# Redesigning a minibinder for a DUF6036 domain, swap by swap

Target, a DUF6036 domain-containing protein from the Terrabacteria group (possibly one domain of it): MTEQPALDAAQLLAALDRHQVDCVLIGGMAVQAYGHVRTTVDLDVIAAWTPENLRRLAGALDELGARLRGVDADLLGIDLSDPAQLYDGGNFLMRTRHGDLDVFAVDQTAGAPTSYEALRARAVSVEVLGARILIAHPEDLIRMKTAASSFRDRPEAKRRQDLDDIAVLERLRAELDKAAAAKPTRGARDTGESP

Starting binder, a minibinder of 78 residues: RVLTLRLSGSPEEIERNLREVLREAGASEEEIRRQVDSFRAAVARGEDPAGAMISIIFIFLFASGLAKPYTVRYEFRQ

Computed backbone of the complex, before any changes:
Amino acid sequence: MTEQPALDAAQLLAALDRHQVDCVLIGGMAVQAYGHVRTTVDLDVIAAWTPENLRRLAGALDELGARLRGVDADLLGIDLSDPAQLYDGGNFLMRTRHGDLDVFAVDQTAGAPTSYEALRARAVSVEVLGARILIAHPEDLIRMKTAASSFRDRPEAKRRQDLDDIAVLERLRAELDKAAAAKPTRGARDTGESP
Amino acid sequence: RVLTLRLSGSPEEIERNLREVLREAGASEEEIRRQVDSFRAAVARGEDPAGAMISIIFIFLFASGLAKPYTVRYEFRQ
């Protein structure tokens, strides 16, 4: 009760769902959604970078009162309500009344860029407070966080957090491997199935 | 299809819901026993009961090939 997940994350997700934004939850909040409780301060999503989806995203950002954060925010003069200006960018680090929201067209920290289309194929569906969201598959999260943790300019605190998240996801993956190995197979033949 | 995880309450209440959800998702009574033992061990180590339940449910769904057919609903009311 006293240790709650980021309550505002549910409100951020609710806004995205109300506007039917096609996106996949990634980052630390996605790890938390798989049951790893920790303090988190922002929500990261990869969104479909199509004109139609960016109109929906612009609507959600307007509802959330989103503004760009960081030292360059005022200098850029970007109108988050304009889908064309969203389209021309690819990474939007924002502050909303419900917390920080980071929206990406692709995750460029991985060796191969990871887009919405690449993630959605094996993302899982979760519902919270009436909102439905896709969460990236644990293997996709491990890949993205592994790449991020090796980036030379990544702040040390973020690198340590990435490594902690990877450890949690690796434990989950190990349990999946054990469960899969224990799964009986119908008519197990001499297919060479071995430990 | 929707599996509802009731994430508020005592560890005992969460454990009861864990059993219900695993059964609804088709786990055998043997699998339920194993997962409840795992849940109890996690809570004894100081892990958050809600988090432990979530992890266990996803392990089961992925291992069973059921992650795609189900939507997992997080519910914070008792």
């Amino acid at each position: 009760m006293t240790e709650q997940p980021a309550l505002d994350a549910a409100q951020l997700l609710a806004a995205l769902d109300r506007h039917q934004v096609d996106c996949v939850l990634i980052g630390g909040m996605a790890v938390q959604a798989y049951g790893h409780v920790r303090t988190t301060v922002d929500l990261d999503v990869i969104a479909a970078w199509t004109p139609e989806n960016l109109r929906r995203l612009a609507g959600a950002l307007d509802e959330l009162g989103a503004r760009l954060r960081g030292v360059d925010a005022d200098l850029l003069g970007i109108d988050l309500s304009d889908p064309a200006q969203l389209y021309d960018g690819g990474n939007f680090l924002m502050r909303t009344r419900h917390g920080d929201l980071d929206v990406f067209a692709v995750d460029q920290t991985a060796g191969a860029p990871t887009s919405y289309e690449a993630l959605r194929a094996r993302a899982v569906s979760v519902e919270v407070l009436g909102a439905r969201i896709l969460i990236a598959h644990p293997e996709d999260l491990i890949r993205m966080k592994t790449a991020a943790s090796s980036f030379r300019d990544r702040p040390e605190a973020k690198r340590r957090q990435d490594l902690d998240d990877i450890a949690v996801l690796e434990r989950l993956r190990a349990e999946l491997d054990k469960a899969a190995a224990a799964k009986p197979t119908r008519g197990a033949r001499d297919t060479g199935e071995s430990p | 299809r929707v599996l509802t995880l009731r994430l508020s309450g005592s560890p005992e209440e969460i454990e009861r819901n864990l059993r219900e959800v695993l059964r609804e998702a088709g786990a055998s009574e043997e699998e339920i026993r194993r997962q409840v033992d795992s849940f109890r061990a996690a809570v004894a180590r100081g892990e958050d009961p809600a988090g432990a339940m979530i992890s266990i449910i996803f392990i089961f769904l992925f291992a069973s090939g059921l992650a795609k057919p189900y939507t997992v609903r997080y519910e914070f009311r008792q």

Everything in this talk, structures and outcomes alike, was computed; no assay was run, and whether any of these designs really binds is unknown.

## The site and the starting interface

The target's site had three parts. One was a strand, V124 to V128, with R132 further along in a strand of its own. Another was a set of helical residues: A33 and Y34, then A121, P138, L172, E175, L176, A179 and A180. The third was loop residues G35, H137 and K183.

The binder met this site with helix 3 and strand 2. On helix 3, I54 rested on the target's Y34 and G35, and the S55 side chain hydrogen-bonded to the backbone of Y34. F58 sat against Y34 and V124. I59 covered L172, E175 and L176, while F62 reached Y34, V124, H137, P138 and L176. The backbone of A63 hydrogen-bonded to K183.

In the loop that followed, the K68 side chain hydrogen-bonded to the backbone of A121. Strand 2 then ran beside the target's strand. T71 hydrogen-bonded to S125 and lay against S125 and V126. V72 paired backbone to backbone with S125 and E127, and R73 formed a salt bridge with E127. Y74 paired with E127 through its backbone, hydrogen-bonded through its side chain to the backbone of A33, and covered A33, V126 and V128.

Each design below was compared with the parent sequence, meaning the best design up to that point.

## F58Y

The first design carried one swap, F58Y, in the middle of helix 3. Computed binding went down sharply, and the parent sequence stayed as it was.

F58 had been lying against the target's Y34 and V124. With tyrosine there, the model could not settle on a reliable pose, so there were no new contacts to read. Tyrosine is phenylalanine plus a hydroxyl, so the likely problem was a polar group placed against a mostly greasy patch.

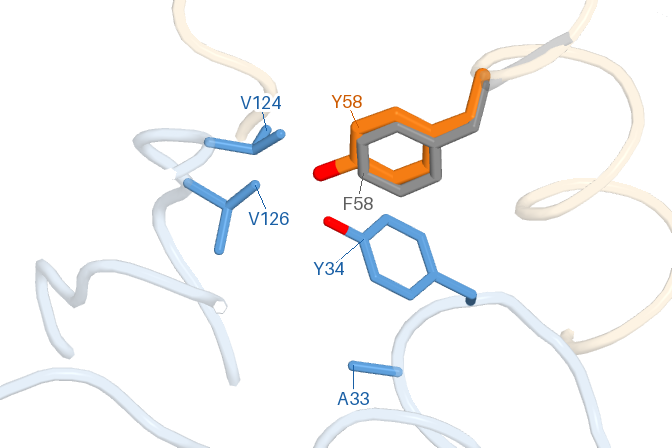
Close-up of F58Y, with the old side chain in gray, the new one in orange, and target residues A33, Y34, V124 and V126 in blue. These views use one predicted model apiece and draw its polar contacts as dashes; the discussion ignores those that don't recur across predictions.

## F62M and R73W

The next design made two swaps: F62M on helix 3 and R73W on strand 2. Predicted binding was much reduced, and neither swap was kept.

F62 had touched five target residues, Y34, V124, H137, P138 and L176, and R73 had held a salt bridge with E127. The pose was again unreliable. Tryptophan carries no charge to offer E127, which may have hurt, but the two swaps came together and this design could not say which did the damage.

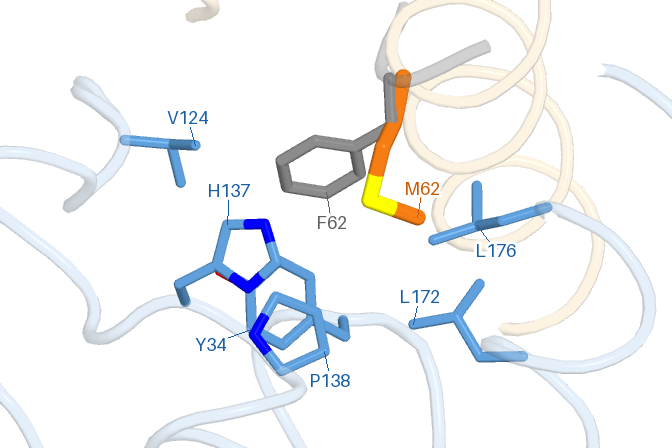
Close-up of F62M, laid onto the earlier design's pose, with target residues Y34, V124, H137, P138, L172 and L176.

## F58M

This design returned to position 58 with a single swap, F58M. Predicted binding was improved, and M58 became part of the parent sequence.

M58 lay against the same two target residues as F58 had, Y34 and V124. The one listed gain was nearby, where the binder's A67 now rested on V124 as well. Methionine is nonpolar like phenylalanine, which suits this patch, but the contacts did not really explain why it came out ahead.

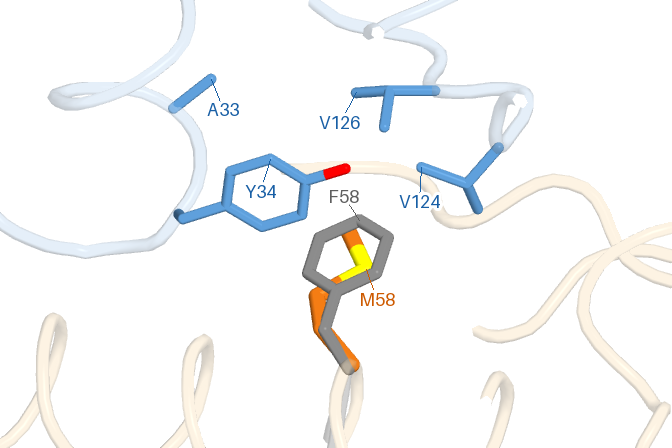
Close-up of F58M, with target residues A33, Y34, V124 and V126.

## R73N and F76L

Two swaps came next near the end of the binder: R73N on strand 2 and F76L in the loop after it. Computed binding went down, a plain drop though not a collapse, and the parent sequence was unchanged.

In the parent sequence, R73 lay along the target's E127, and F76 made only glancing contact with V128. In the new design, N73 hardly reached E127, while L76 settled against L129. Asparagine is shorter than arginine and uncharged, so a weaker hold on E127 probably contributed. The new contact at L129 did not make up the difference, and the two effects could not be separated.

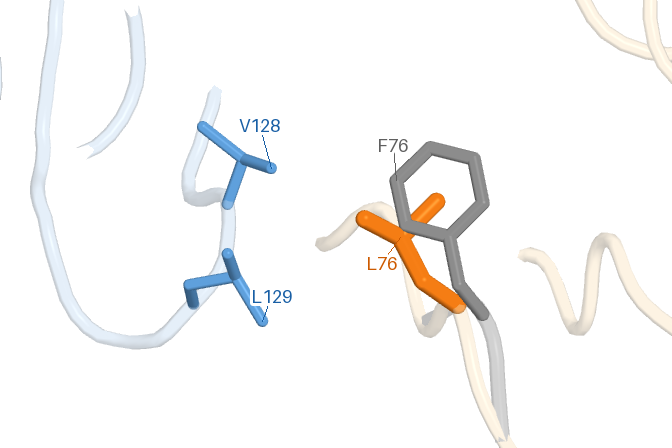
Close-up of F76L, with target residues V128 and L129.

## Y70A and V72F

Both swaps in this design fell on strand 2: Y70A and V72F. Predicted binding was strongly reduced, and both were dropped.

Y70 had only grazed the target's S125. V72 had paired with S125 and E127 through its backbone. The model gave no dependable pose for the new pair, so the contacts offered no explanation. One swap removed a large side chain and the other added one, and the blame could not be divided from this design alone.

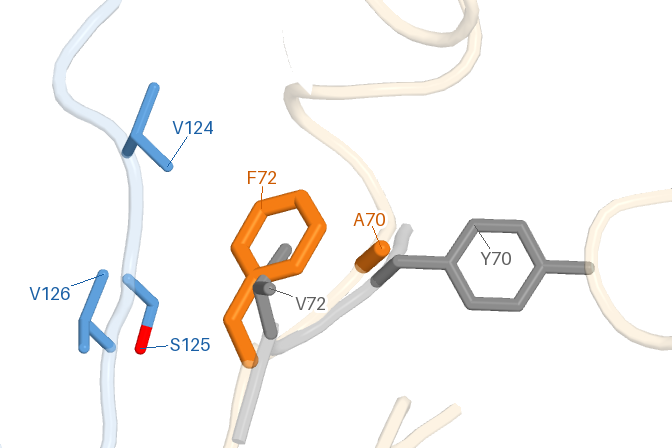
Close-up of V72F and Y70A, with target residues S125, V124 and V126.

## R73D

Position 73 on strand 2 came up again, this time alone, as R73D. Computed binding fell a long way, and R73 stayed in the parent sequence.

R73 had been lying against the target's E127, a negatively charged residue. Aspartate is negatively charged too, so the swap put like charges near each other where opposite charges had been. That repulsion is the likely reason, although the pose was too uncertain to show it.

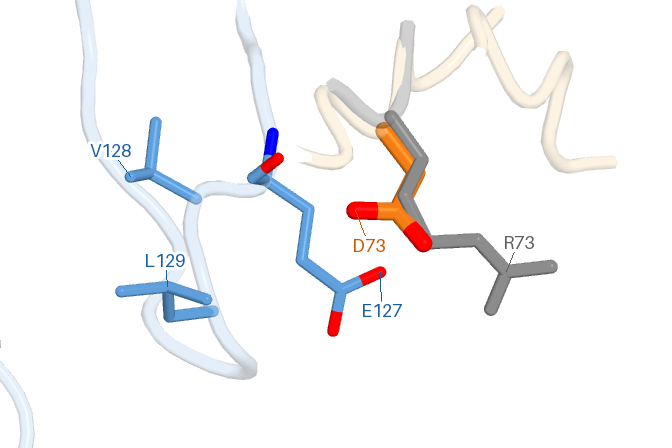
Close-up of R73D, with target residues E127, V128 and L129.

## A63V and Y74F

This design paired A63V, late in helix 3, with Y74F on strand 2. Predicted binding went down severely, and the parent sequence carried on without either swap.

A63 had rested on the target's A179. Y74 had covered A33, V126 and V128, paired with E127 through its backbone, and hydrogen-bonded through its side chain to the backbone of A33. Phenylalanine lacks the hydroxyl needed for that last bond, so its loss may have mattered. Valine is also bulkier than alanine, and without a trustworthy pose neither swap could be singled out.

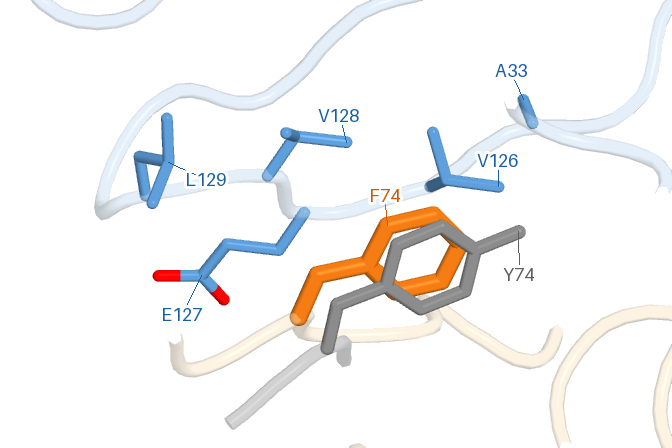
Close-up of Y74F, with target residues A33, V126, E127, V128 and L129.

## S55R

One swap made up this design: S55R, near the start of helix 3's contact face. Computed binding went up, and R55 joined the parent sequence.

S55 had made a single side-chain hydrogen bond to the backbone of the target's Y34. R55 gave that up and turned to different residues, lying against L172 and E175 and forming a salt bridge with E175. A long, positively charged side chain meeting a negatively charged one is the probable source of the gain.

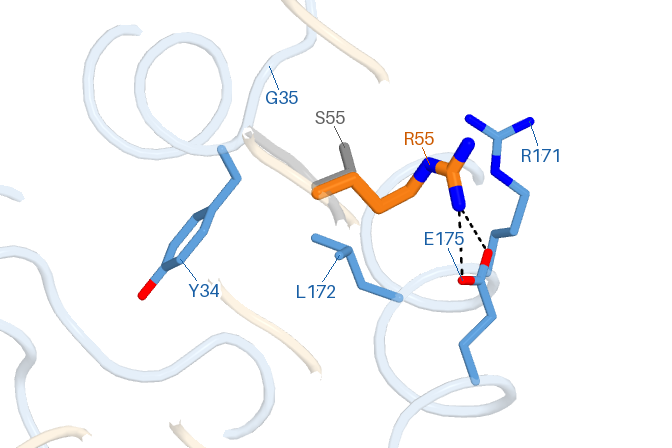
Close-up of S55R, with target residues Y34, G35, R171, L172 and E175.

## E47D and S64R

The swaps here were E47D, in the loop before helix 3, and S64R, on helix 3 itself. Predicted binding was about unchanged, and the parent sequence was kept.

Neither E47 nor S64 had a lasting contact with the target, and neither replacement found one. That fits the flat result, since even a long, charged arginine at 64 gained no steady partner.

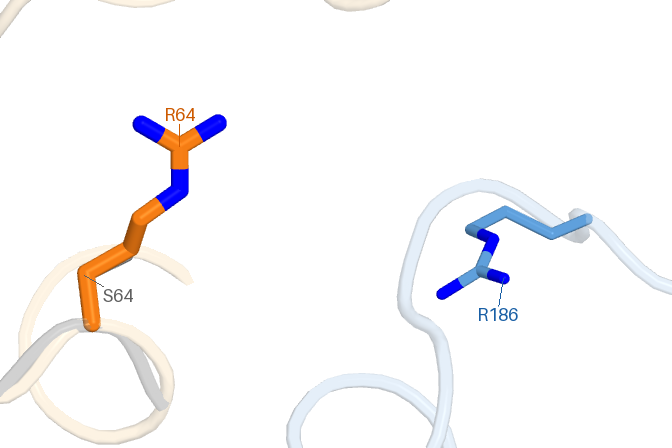
Close-up of S64R, with target residue R186.

## R55L

Position 55 on helix 3 was tested again with R55L. Predicted binding was cut heavily, and R55 stayed.

R55 had been lying against L172 and E175 and holding its salt bridge with E175. Leucine is uncharged and cannot make a salt bridge, which is the simplest reading of the loss. No reliable pose came back to show what else had changed.

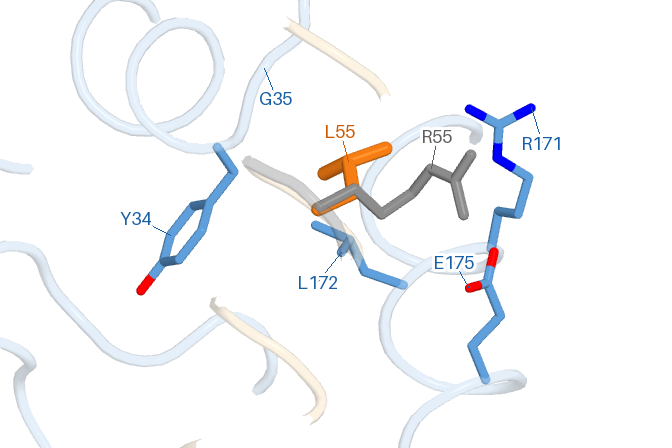
Close-up of R55L, laid onto the earlier design's pose, with target residues Y34, G35, R171, L172 and E175.

## S28T and M58W

Here a loop swap far from the interface, S28T, was joined to M58W on helix 3. Computed binding came out level with the parent sequence, so neither was carried forward.

Position 28 had no steady target contact before or after. W58 kept M58's contacts with Y34 and V124 and added V126. Elsewhere, D48 came to rest on V37, I59 on L176, and the K68 side chain hydrogen-bonded to the backbone of A123. Against that, R55 lost its contact with L172, and A67 lost V124. Gains and losses appeared to offset each other.

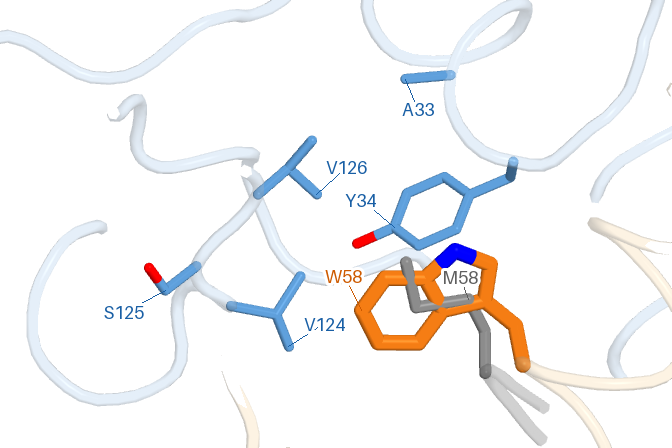
Close-up of M58W from the design that also carried S28T, with target residues A33, Y34, V124, S125 and V126.

## V72L and Y74L

Two leucines went into strand 2 in this design, V72L and Y74L. Predicted binding was far lower, and the parent sequence did not change.

L72 kept the backbone pairing with S125 and E127. L74 kept its own pairing with E127 and still lay against V126 and V128, but it lost A33, both the packing and the hydrogen bond to its backbone. On helix 3, I54 came away from Y34 and G35, while I59 picked up L176. Leucine has no polar group to replace tyrosine's hydroxyl, which may be part of the story, though the swaps were not separated here.

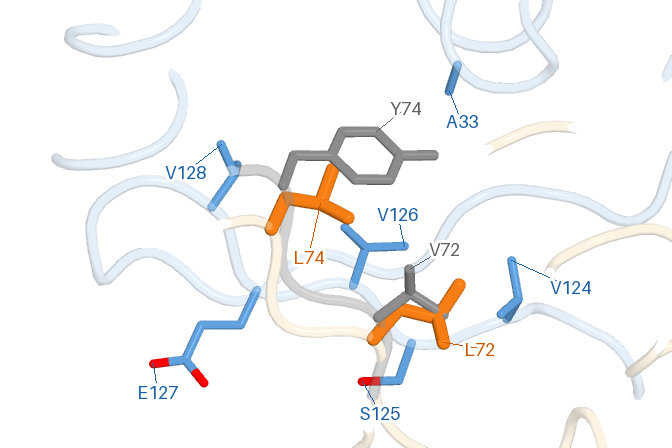
Close-up of Y74L and V72L, with target residues A33, V124, S125, V126, E127 and V128.

## M58W

M58W now appeared without a companion. Predicted binding was again about the same, and M58 stayed in the parent sequence.

W58 touched Y34, V124 and V126, one residue more than M58 had. The K68 side chain again bonded to the backbone of A123, while R55 lost L172 and A67 lost V124. Tryptophan is large and mostly nonpolar, so it seems to have been tolerated on this patch without improving on methionine.

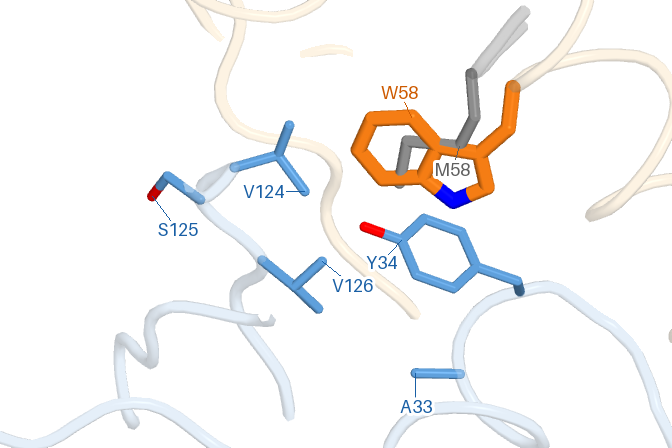
Close-up of M58W made on its own, with target residues A33, Y34, V124, S125 and V126.

## V72F

V72F also returned alone, on strand 2. Computed binding dropped steeply, and V72 was retained.

This time there was a pose to read. F72 kept the backbone pairing with S125 and E127 and even gained contact with V124. I59 gained L176, and A67 lost V124. Little in that list accounts for so large a fall. Phenylalanine is much bulkier than valine, so its size may have been the trouble. The design did show that V72F was enough to do harm without Y70A.

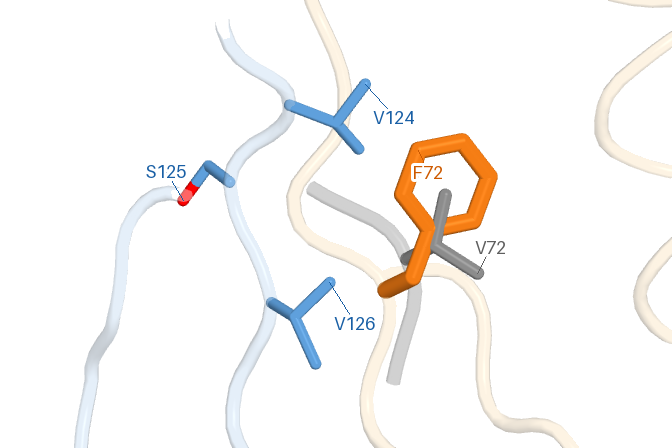
Close-up of V72F made on its own, with target residues V124, S125 and V126.

## T71Q

The next swap was one residue earlier on strand 2: T71Q. Predicted binding was greatly reduced, and T71 remained.

T71 had hydrogen-bonded to the target's S125 and lain against S125 and V126. Q71 lost that bond and only skimmed S125 and R132. I59 gained L176, which did not rescue the result. Glutamine is polar like threonine but longer, so the likely issue was fit rather than polarity.

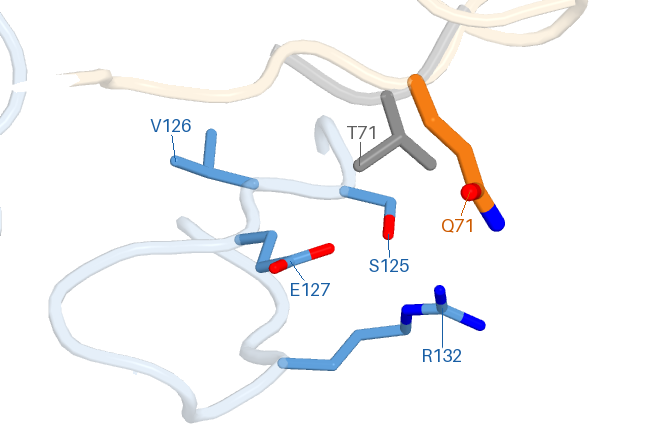
Close-up of T71Q, with target residues S125, V126, E127 and R132.

## V72L

V72L was then made by itself. Computed binding again went down by a large margin, and the parent sequence kept its valine.

The listed contacts were identical: L72 paired with S125 and E127 through its backbone, just as V72 had. The contacts therefore do not explain the drop. Leucine is only slightly larger than valine, which suggests that this position is strict about its side chain. It also means V72L alone could account for the earlier double-leucine result, leaving the part played by Y74L open.

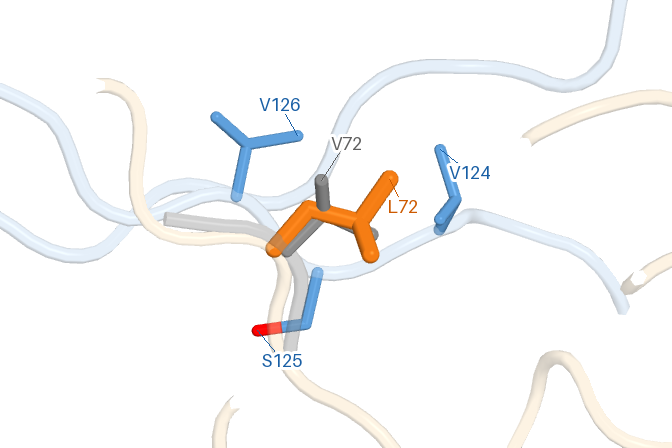
Close-up of V72L made on its own, with target residues V124, S125 and V126.

## F62L and E75D

This design combined F62L on helix 3 with E75D on strand 2. Predicted binding was improved, and both swaps entered the parent sequence.

F62 had touched Y34, V124, H137, P138 and L176. L62 kept V124, P138 and L176 and let go of the other two, and A67 lost V124. Position 75 had no steady target contact with either residue. The design therefore came out better with fewer contacts, which the contact list cannot explain. Leucine at least kept the position nonpolar, but the two swaps were never tested apart, so the credit stays shared.

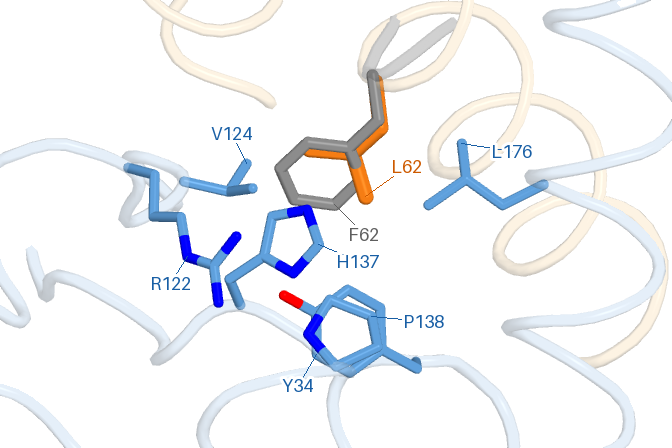
Close-up of F62L, with target residues Y34, R122, V124, H137, P138 and L176.

## The best design

The parent sequence at this point was the best design overall, carrying S55R, F58M, F62L and E75D: RVLTLRLSGSPEEIERNLREVLREAGASEEEIRRQVDSFRAAVARGEDPAGAMIRIIMIFLLASGLAKPYTVRYDFRQ

Its predicted binding was far better than the starting binder's, and its interface was modelled with confidence. R55 held E175, M58 covered Y34 and V124, and L62 lay against V124, P138 and L176. Strand 2 kept its original residues from T71 to Y74, all of them in contact with the target's strand. E31, on helix 2, formed a salt bridge with K183.

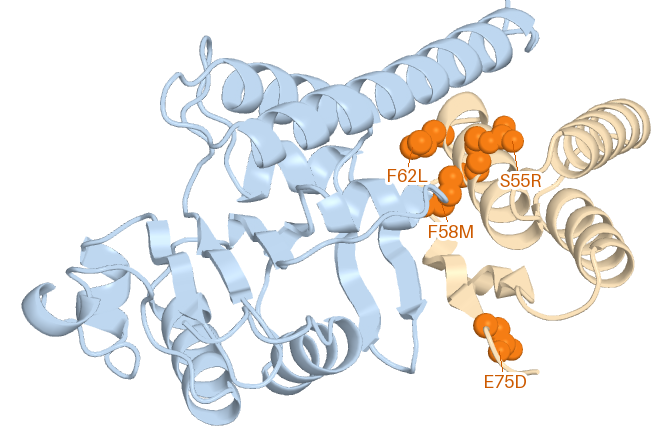
The whole final complex, with the target in pale blue, the binder in pale orange, and side chains that differ from the start shown as orange spheres.

## What this target wants from a binder

The predictions favor a binder that lays one strand along the target's V124 to V128 and one helix across Y34, L172, E175 and L176.

On the strand, position 72 was the strictest. Valine was favored, and both leucine and phenylalanine lowered computed binding sharply even though the backbone pairing survived. An intact pairing was therefore not enough by itself. Position 71 favored threonine, which is small and able to hydrogen-bond to S125, over the longer glutamine.

Position 73 favored a positive charge facing E127. Aspartate was strongly disfavored on its own; asparagine and tryptophan also went with losses, each alongside another swap. Tyrosine at 74 looks worth keeping for its contacts with A33, but both of its replacements came with a second swap, so that advice is tentative. The same caution covers alanine at 63.

On the helix, position 58 favored a nonpolar side chain against Y34 and V124. Methionine did best, tryptophan matched it, phenylalanine trailed, and tyrosine was poor. Position 55 favored arginine, which can reach E175; serine was weaker, and leucine did badly. Leucine at 62 was part of an improved design, but E75D came with it, and methionine there was tried only beside R73W.

Positions 28, 47 and 64 had no steady contact, and the swaps tried there gave no predicted gain. The predictions favor spending changes where the binder meets the target, matching charge to E127 and E175, keeping the patch by Y34 and V124 nonpolar, and leaving V72 alone.